# A minibinder against the FMN reductase NtaB

The binder covered a patch of bacterial NtaB, an NADH-dependent FMN reductase, where strands and loops offered tyrosine rings, backbone hydrogen-bonding groups and several charged side chains. All structures and outcomes here were computed, and none was measured experimentally.

Target sequence: MPITSDAFRSALRHFPAGVTIVTIKAGAEQHGLTVSAFTSVSPEPPLIMVCIDRRHSAHALLERPGATFAVNILRADQRALSDRFAYVKDEDRFAVGDWRTAATGAPILADALAWLDCTIYTRQSAGTHTLYIGEVQASHVPEPDVAPLIYWNRDYRALKLDCADEG

Starting binder, 79 residues: GYTRDELAYKFEDFLVEQLQEQGYDISVDFFEDKIMDVIFEDPDLAPLLEPDPEDPDRYSLSPKGQRAFEEFLREVERR

Co-folded model of the target and the binder:
């Protein structure tokens, strides 16, 4: 028998993750949500994966023909933006942040740690979620050597960069 | 009564539906502990919960919350 949801979540919260905002464009509509379920898949073709809860409105948008998405990897100082895309209601989430476009029309956070602009390569339903494999059409690292935003054990965490920062 | 964590886990589907009815679109898997913060800060959702009279760190469904949960359970049975 598989483990309970409690046991599953208890184990997974011990895996530290970078924080992303996944942004979506479908026709005239756009949306965004904070996601930590992100991984690289393949360098050739250049593929990544994000995992989206089917209860979230972003899922319906990603299911539309021609939908595209971007993954915006956050810097340590972008916690407020992370919170905004996780649970703000009744506001235009995009009213805060420097949002642009690159190859696919999906919103790009110009000052992210890094961003990956994707077309949907394939998708797969898996339990309560859909896995979206994106083929990366454009990418950028606006400012190297800045610290990432980390989420671990139910909270944001600071990452100390190398020995020079301790010194 | 239940701690904030126990509420979030025991009543997750219900609480997510209540949040969605109020216009929230929450990244639940990423911010599971933030669900309770959002609920306690929302004047339309906070009344669904009440503190345990014997333990201020524990909560239960209020009478309003219990009615909403019973309606939720009836809806689930129809699915």
């Amino acid at each position: 028998m598989p483990i309970t949801s409690d046991a599953f979540r208890s184990a997974l919260r011990h895996f530290p993750a970078g924080v992303t905002i996944v942004t979506i464009k479908a026709g005239a509509e756009q949306h965004g949500l904070t996601v930590s379920a992100f991984t690289s898949v393949s360098p050739e073709p250049p593929l990544i994966m994000v995992c989206i809860d089917r209860r979230h409105s972003a899922h319906a948008l990603l299911e539309r023909p021609g939908a595209t998405f971007a993954v915006n990897i956050l810097r340590a100082d972008q916690r407020a933006l992370s919170d905004r895309f996780a649970y703000v209601k009744d506001e235009d989430r995009f009213a805060v942040g420097d949002w642009r476009t690159a190859a696919t029309g999906a919103p790009i956070l110009a000052d992210a740690l890094a961003w990956l602009d994707c077309t949907i390569y394939t998708r797969q339903s898996a339990g309560t979620h859909t896995l979206y494999i994106g083929e990366v059409q454009a990418s950028h690292v606006p400012e190297p050597d800045v610290a990432p935003l980390i989420y671990w054990n139910r909270d944001y965490r600071a990452l100390k960069l190398d020995c020079a920062d301790e010194g | 009564g239940y701690t904030r964590d126990e509420l979030a886990y025991k009543f997750e589907d219900f609480l997510v539906e209540q949040l969605q009815e109020q216009g929230y679109d929450i990244s639940v898997d990423f911010f599971e502990d933030k669900i309770m913060d959002v609920i306690f800060e929302d004047p339309d959702l906070a009344p669904l919960l009440e503190p345990d009279p014997e333990d201020p760190d524990r909560y239960s469904l209020s009478p309003k919350g219990q009615r909403a949960f019973e309606e939720f359970l009836r809806e689930v049975e129809r699915r």

The binder met this surface with its first two helices and neighboring loops. Each variant was made from, and compared with, the best design so far, called the incumbent.

## F30R

Binder Phe30, in the loop between the helices, packed against target Val19, Thr34, Ser36, Tyr151 and Tyr156. With arginine there, predicted affinity was essentially unchanged, and the starting design remained the incumbent. Arg30 hydrogen-bonded to the backbone of target Phe15, perhaps offsetting the lost ring packing and the loss of several binder Ser27 contacts.

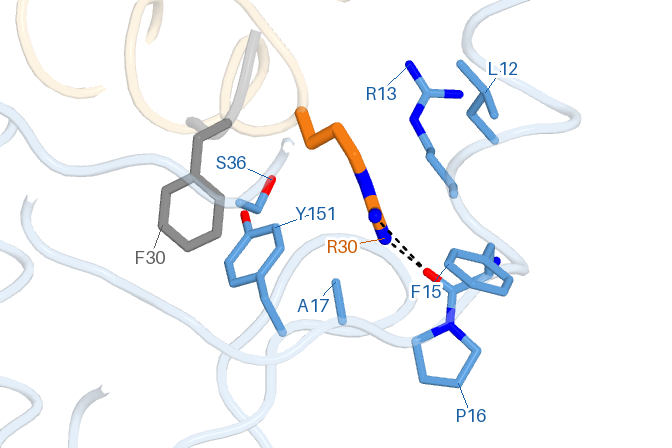
F30R near target Phe15, Ser36 and Tyr151, with the old side chain gray, the new one orange and target residues blue. These views use one predicted model apiece and draw its polar contacts as dashes; the text follows the consensus of the predictions, so the two can differ.

## F31Y

In the binder's second helix, Phe31 rested on target Thr34, Ala86, Tyr151 and Tyr156. Adding a hydroxyl left the modelled interaction about as strong, and the change was dropped. Tyr31 only grazed target Tyr87, suggesting that the original packing was dispensable.

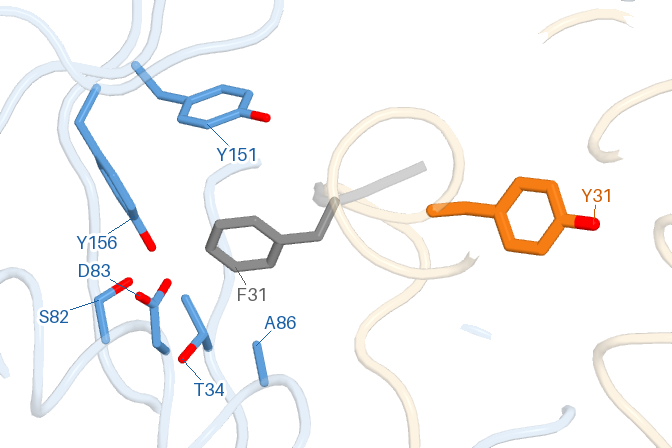
F31Y with target Thr34, Ala86, Tyr151 and Tyr156.

## E32D

Binder Glu32, also in the second helix, packed on target Arg9 and formed a salt bridge with Arg13. The shorter aspartate made a comparable predicted binder and was not kept. It hydrogen-bonded to target Tyr151 and leaned on Arg154, apparently trading one set of partners for another.

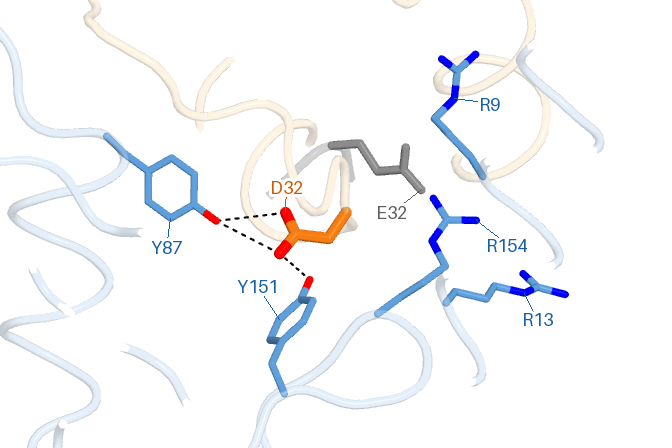
E32D with target Arg9, Arg13, Tyr151 and Arg154.

## L7F, D33R and V38I

Binder Leu7, in the first helix, had no lasting target contact. In the second helix, Asp33 packed on target Arg154 and Val38 on target Tyr87. Together the changes raised predicted affinity, and this variant became the incumbent.

Arg33 formed salt bridges with target Asp83 and Asp155 and lay against Tyr156. Binder Ile38 kept the contact with target Tyr87, while Phe7 stayed off the interface. Binder Asp29 also left the like-charged target Asp53 and hydrogen-bonded to Ser36. Better charge matching plausibly contributed, but no change was tested alone.

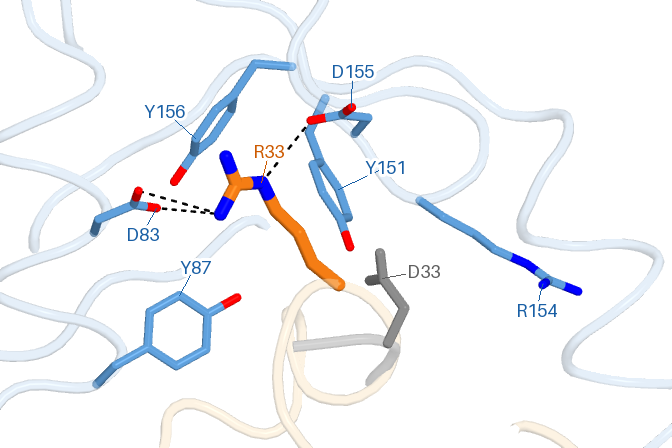
D33R with target Asp83, Arg154, Asp155 and Tyr156.

## S27N

The binder's loop residue Ser27 packed on target Thr34 and Ala86 and hydrogen-bonded to both backbones. Asparagine made the modelled interaction much weaker and was rejected. It merely brushed the target, and binder Asp29 lost its bonds to target Ser36. The bulkier amide probably displaced a closely fitted loop.

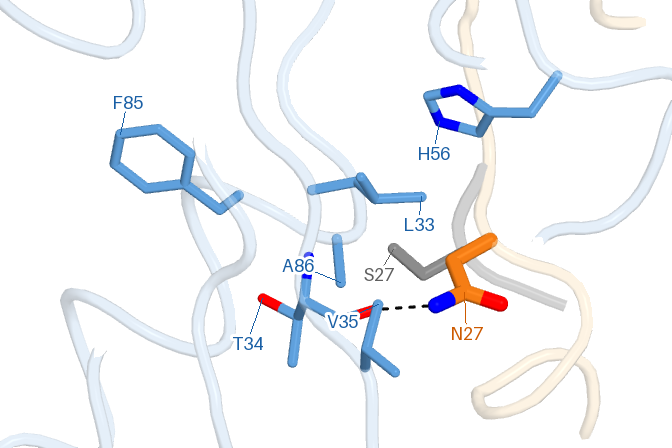
S27N with target Thr34, Val35, His56 and Ala86.

## Q20Y, Y24L and K34R

Binder Gln20, in the first helix, hydrogen-bonded to the backbone of target Arg55, and loop residue Tyr24 packed on target Lys89. Binder Lys34, in the second helix, paired with target Asp83 and rested on Tyr87. The combination was a far poorer predicted binder and was discarded.

All three new side chains packed on those Arg55, Lys89 and Tyr87 partners, but the hydrogen bond and salt bridge disappeared. Binder Asp13 and Val16 also lost target Arg55. Rearranged first-helix contacts may have mattered, though no single change could be blamed.

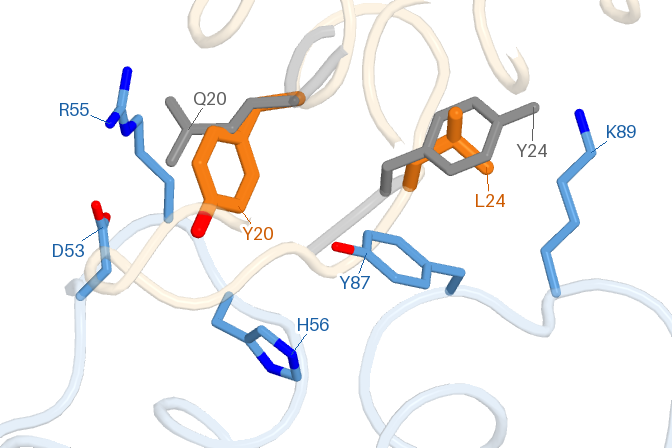
Q20Y and Y24L near target Arg55 and Lys89, with the old binder laid onto the new pose.

## D44E

Binder Asp44 sat in a loop without a persistent target partner. Glutamate left predicted affinity about level, so the incumbent stood. It too stayed clear of the target, probably leaving its extra length little to affect.

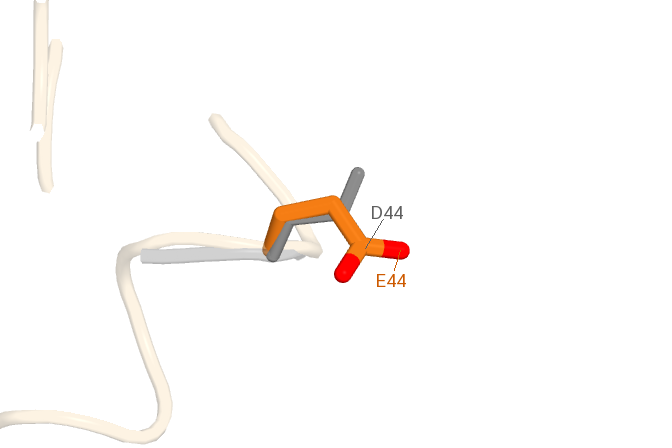
D44E, with no target residue close enough to draw.

## S27N, F30P and R33F

Binder Ser27 bonded to the backbones of target Thr34 and Ala86. The incumbent's Phe30 had extensive packing and a backbone hydrogen bond to target Tyr87, while its Arg33 bridged target Asp83 and Asp155. With all three replaced, the modelled interface deteriorated sharply, and the variant was set aside.

Asn27 retained a bond to target Thr34, Pro30 packed only on target Ser36 and Tyr151, and Phe33 formed no salt bridges. S27N had been very costly alone, so the other changes' effects remained uncertain.

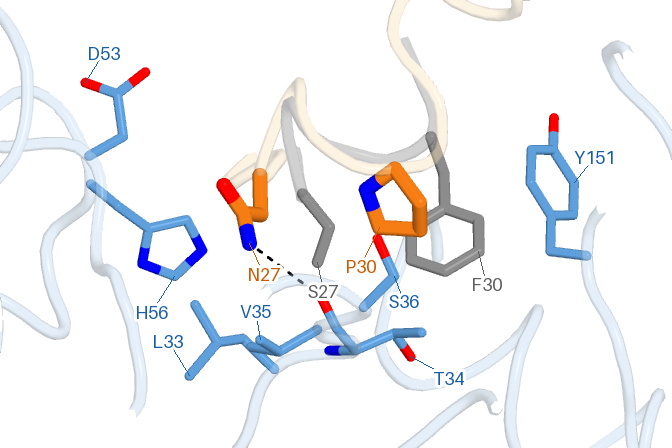
F30P and S27N with target Leu33, Thr34, Ser36 and Tyr151.

## F30Y

Binder Phe30 nestled among target Val19, Thr34, Val35, Ser36, Tyr87, Tyr151 and Tyr156. Tyrosine lowered predicted affinity and was not adopted. It packed only on target Thr34, Ser36 and Tyr151, and its backbone hydrogen bond moved from Tyr87 to Tyr151. The hydroxyl may have unseated the ring. Arginine had been tolerated here, but in the starting design, where phenylalanine was less extensively engaged.

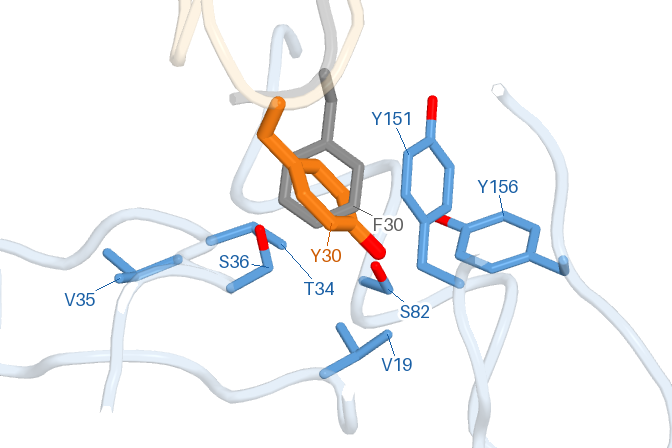
F30Y with target Val19, Thr34, Ser36, Tyr151 and Tyr156.

## S27R

Binder Ser27 lay close against target Thr34 and Ala86. Arginine was expected to hurt binding severely, and serine stayed. No reliable pose emerged, so new contacts could not be assigned. As with asparagine, lack of room was a plausible cause.

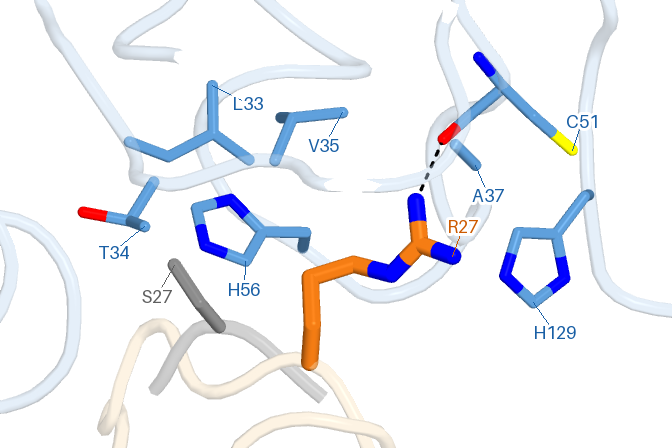
S27R near target Thr34, Val35, His56 and His129.

## D29N

The binder's loop residue Asp29 hydrogen-bonded to target Ser36 and to the backbones of Ser36 and Ala37. Its neutral counterpart gave much lower predicted affinity and was rejected. Asn29 kept only the bond to the serine side chain. A carboxylate can accept hydrogen bonds from backbone NH groups at both oxygens, which likely suited this site better than an amide.

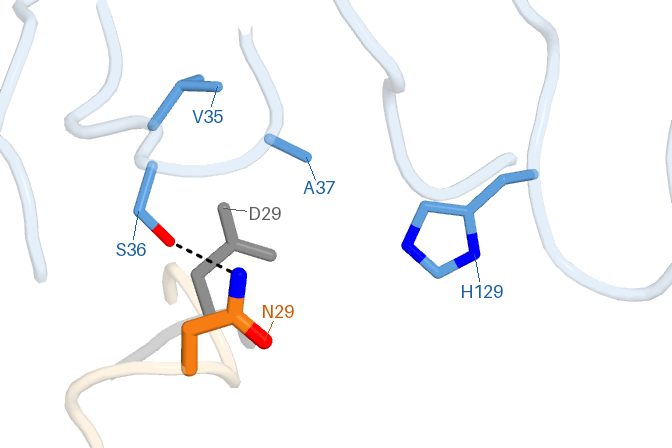
D29N with target Val35, Ser36 and Ala37.

## K34V

Binder Lys34 formed a salt bridge with target Asp83 and packed on Tyr87. Valine weakened the modelled interaction, leaving the incumbent in place. It still touched target Tyr87, but the bridge vanished, as did binder Phe30's contacts with that tyrosine and binder Asp42's bridge to target Lys89. The short, branched side chain may have supported this region less well.

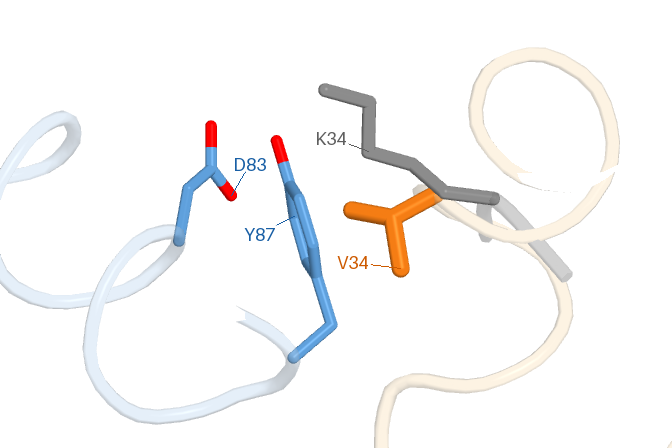
K34V with target Asp83 and Tyr87.

## G23W

Binder Gly23, in the loop after the first helix, lightly touched target Lys89 and Asp90. Tryptophan produced a much poorer predicted binder and was not retained. It only skimmed target Lys89. The contacts did not explain the loss, although glycine may have permitted a turn that other residues adopt poorly.

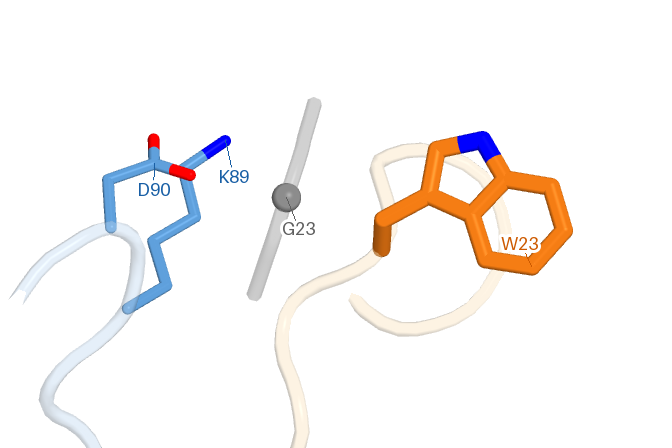
G23W with target Lys89 and Asp90.

## V28A

The binder's loop residue Val28 packed on target Asp53. With alanine, the modelled interface improved, making this variant the incumbent. Ala28 kept that contact, and binder Gly23 gained a backbone hydrogen bond with target Asp90, although binder Glu12 and Gln22 each lost a polar contact. Less bulk may have let the loop settle more comfortably.

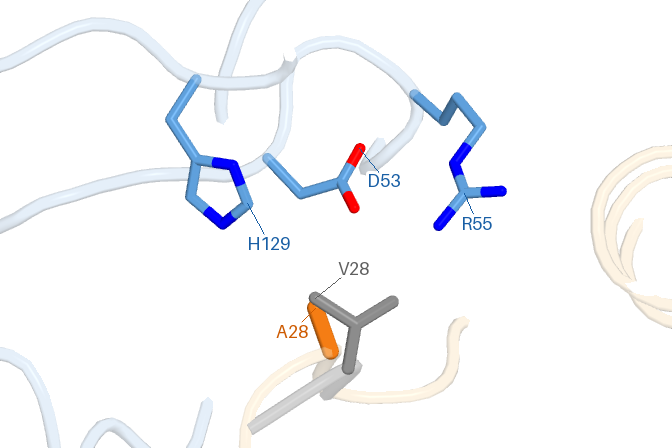
V28A with target Asp53, Arg55 and His129.

## L19T

Binder Leu19, in the first helix, made no sustained target contact. Threonine was expected to help binding and was carried forward. It did not engage the target either, and binder Lys34 lost its bridge to target Asp83, which was therefore apparently dispensable. The contacts left the gain unexplained.

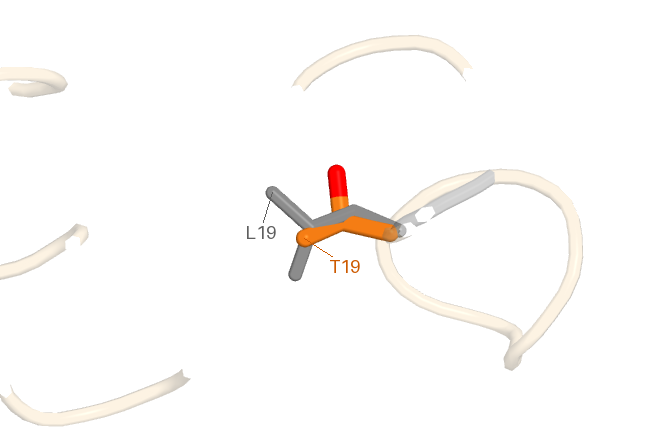
L19T, with no target residue near enough to draw.

## The resulting design

The best design carried L7F, L19T, V28A, D33R and V38I. It was a far better predicted binder than the start, with a confidently modelled interface.

Final sequence: GYTRDEFAYKFEDFLVEQTQEQGYDISADFFERKIMDIIFEDPDLAPLLEPDPEDPDRYSLSPKGQRAFEEFLREVERR

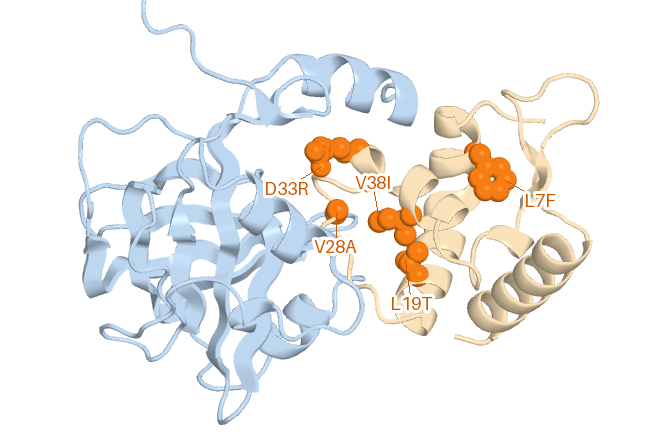
The final complex, with the target pale blue, the binder pale orange and side chains that differ from the start as orange spheres.

## What the predictions favor

The predictions favor a closely fitted binder loop. It carries small serine at 27 against target Thr34 and Ala86, alanine at 28 beside target Asp53, and aspartate at 29 for the backbone of target Ser36 and Ala37. Phenylalanine at 30 suits the nonpolar patch around target Val19, Tyr151 and Tyr156. Binder Asp25, never varied, adds hydrogen bonds to target His31 and Ser57.

Around the loop, the favored design matches charges: binder Glu12 and Asp13 meet target Arg55, and binder Arg33 meets target Asp83 and Asp155, though its benefit was never isolated. Binder Lys34 and Ile38 pack on target Tyr87.

The predictions argue most strongly against larger side chains at binder position 27, tryptophan in place of Gly23 and a neutral amide at 29. They also disfavor tyrosine at 30 and valine at 34.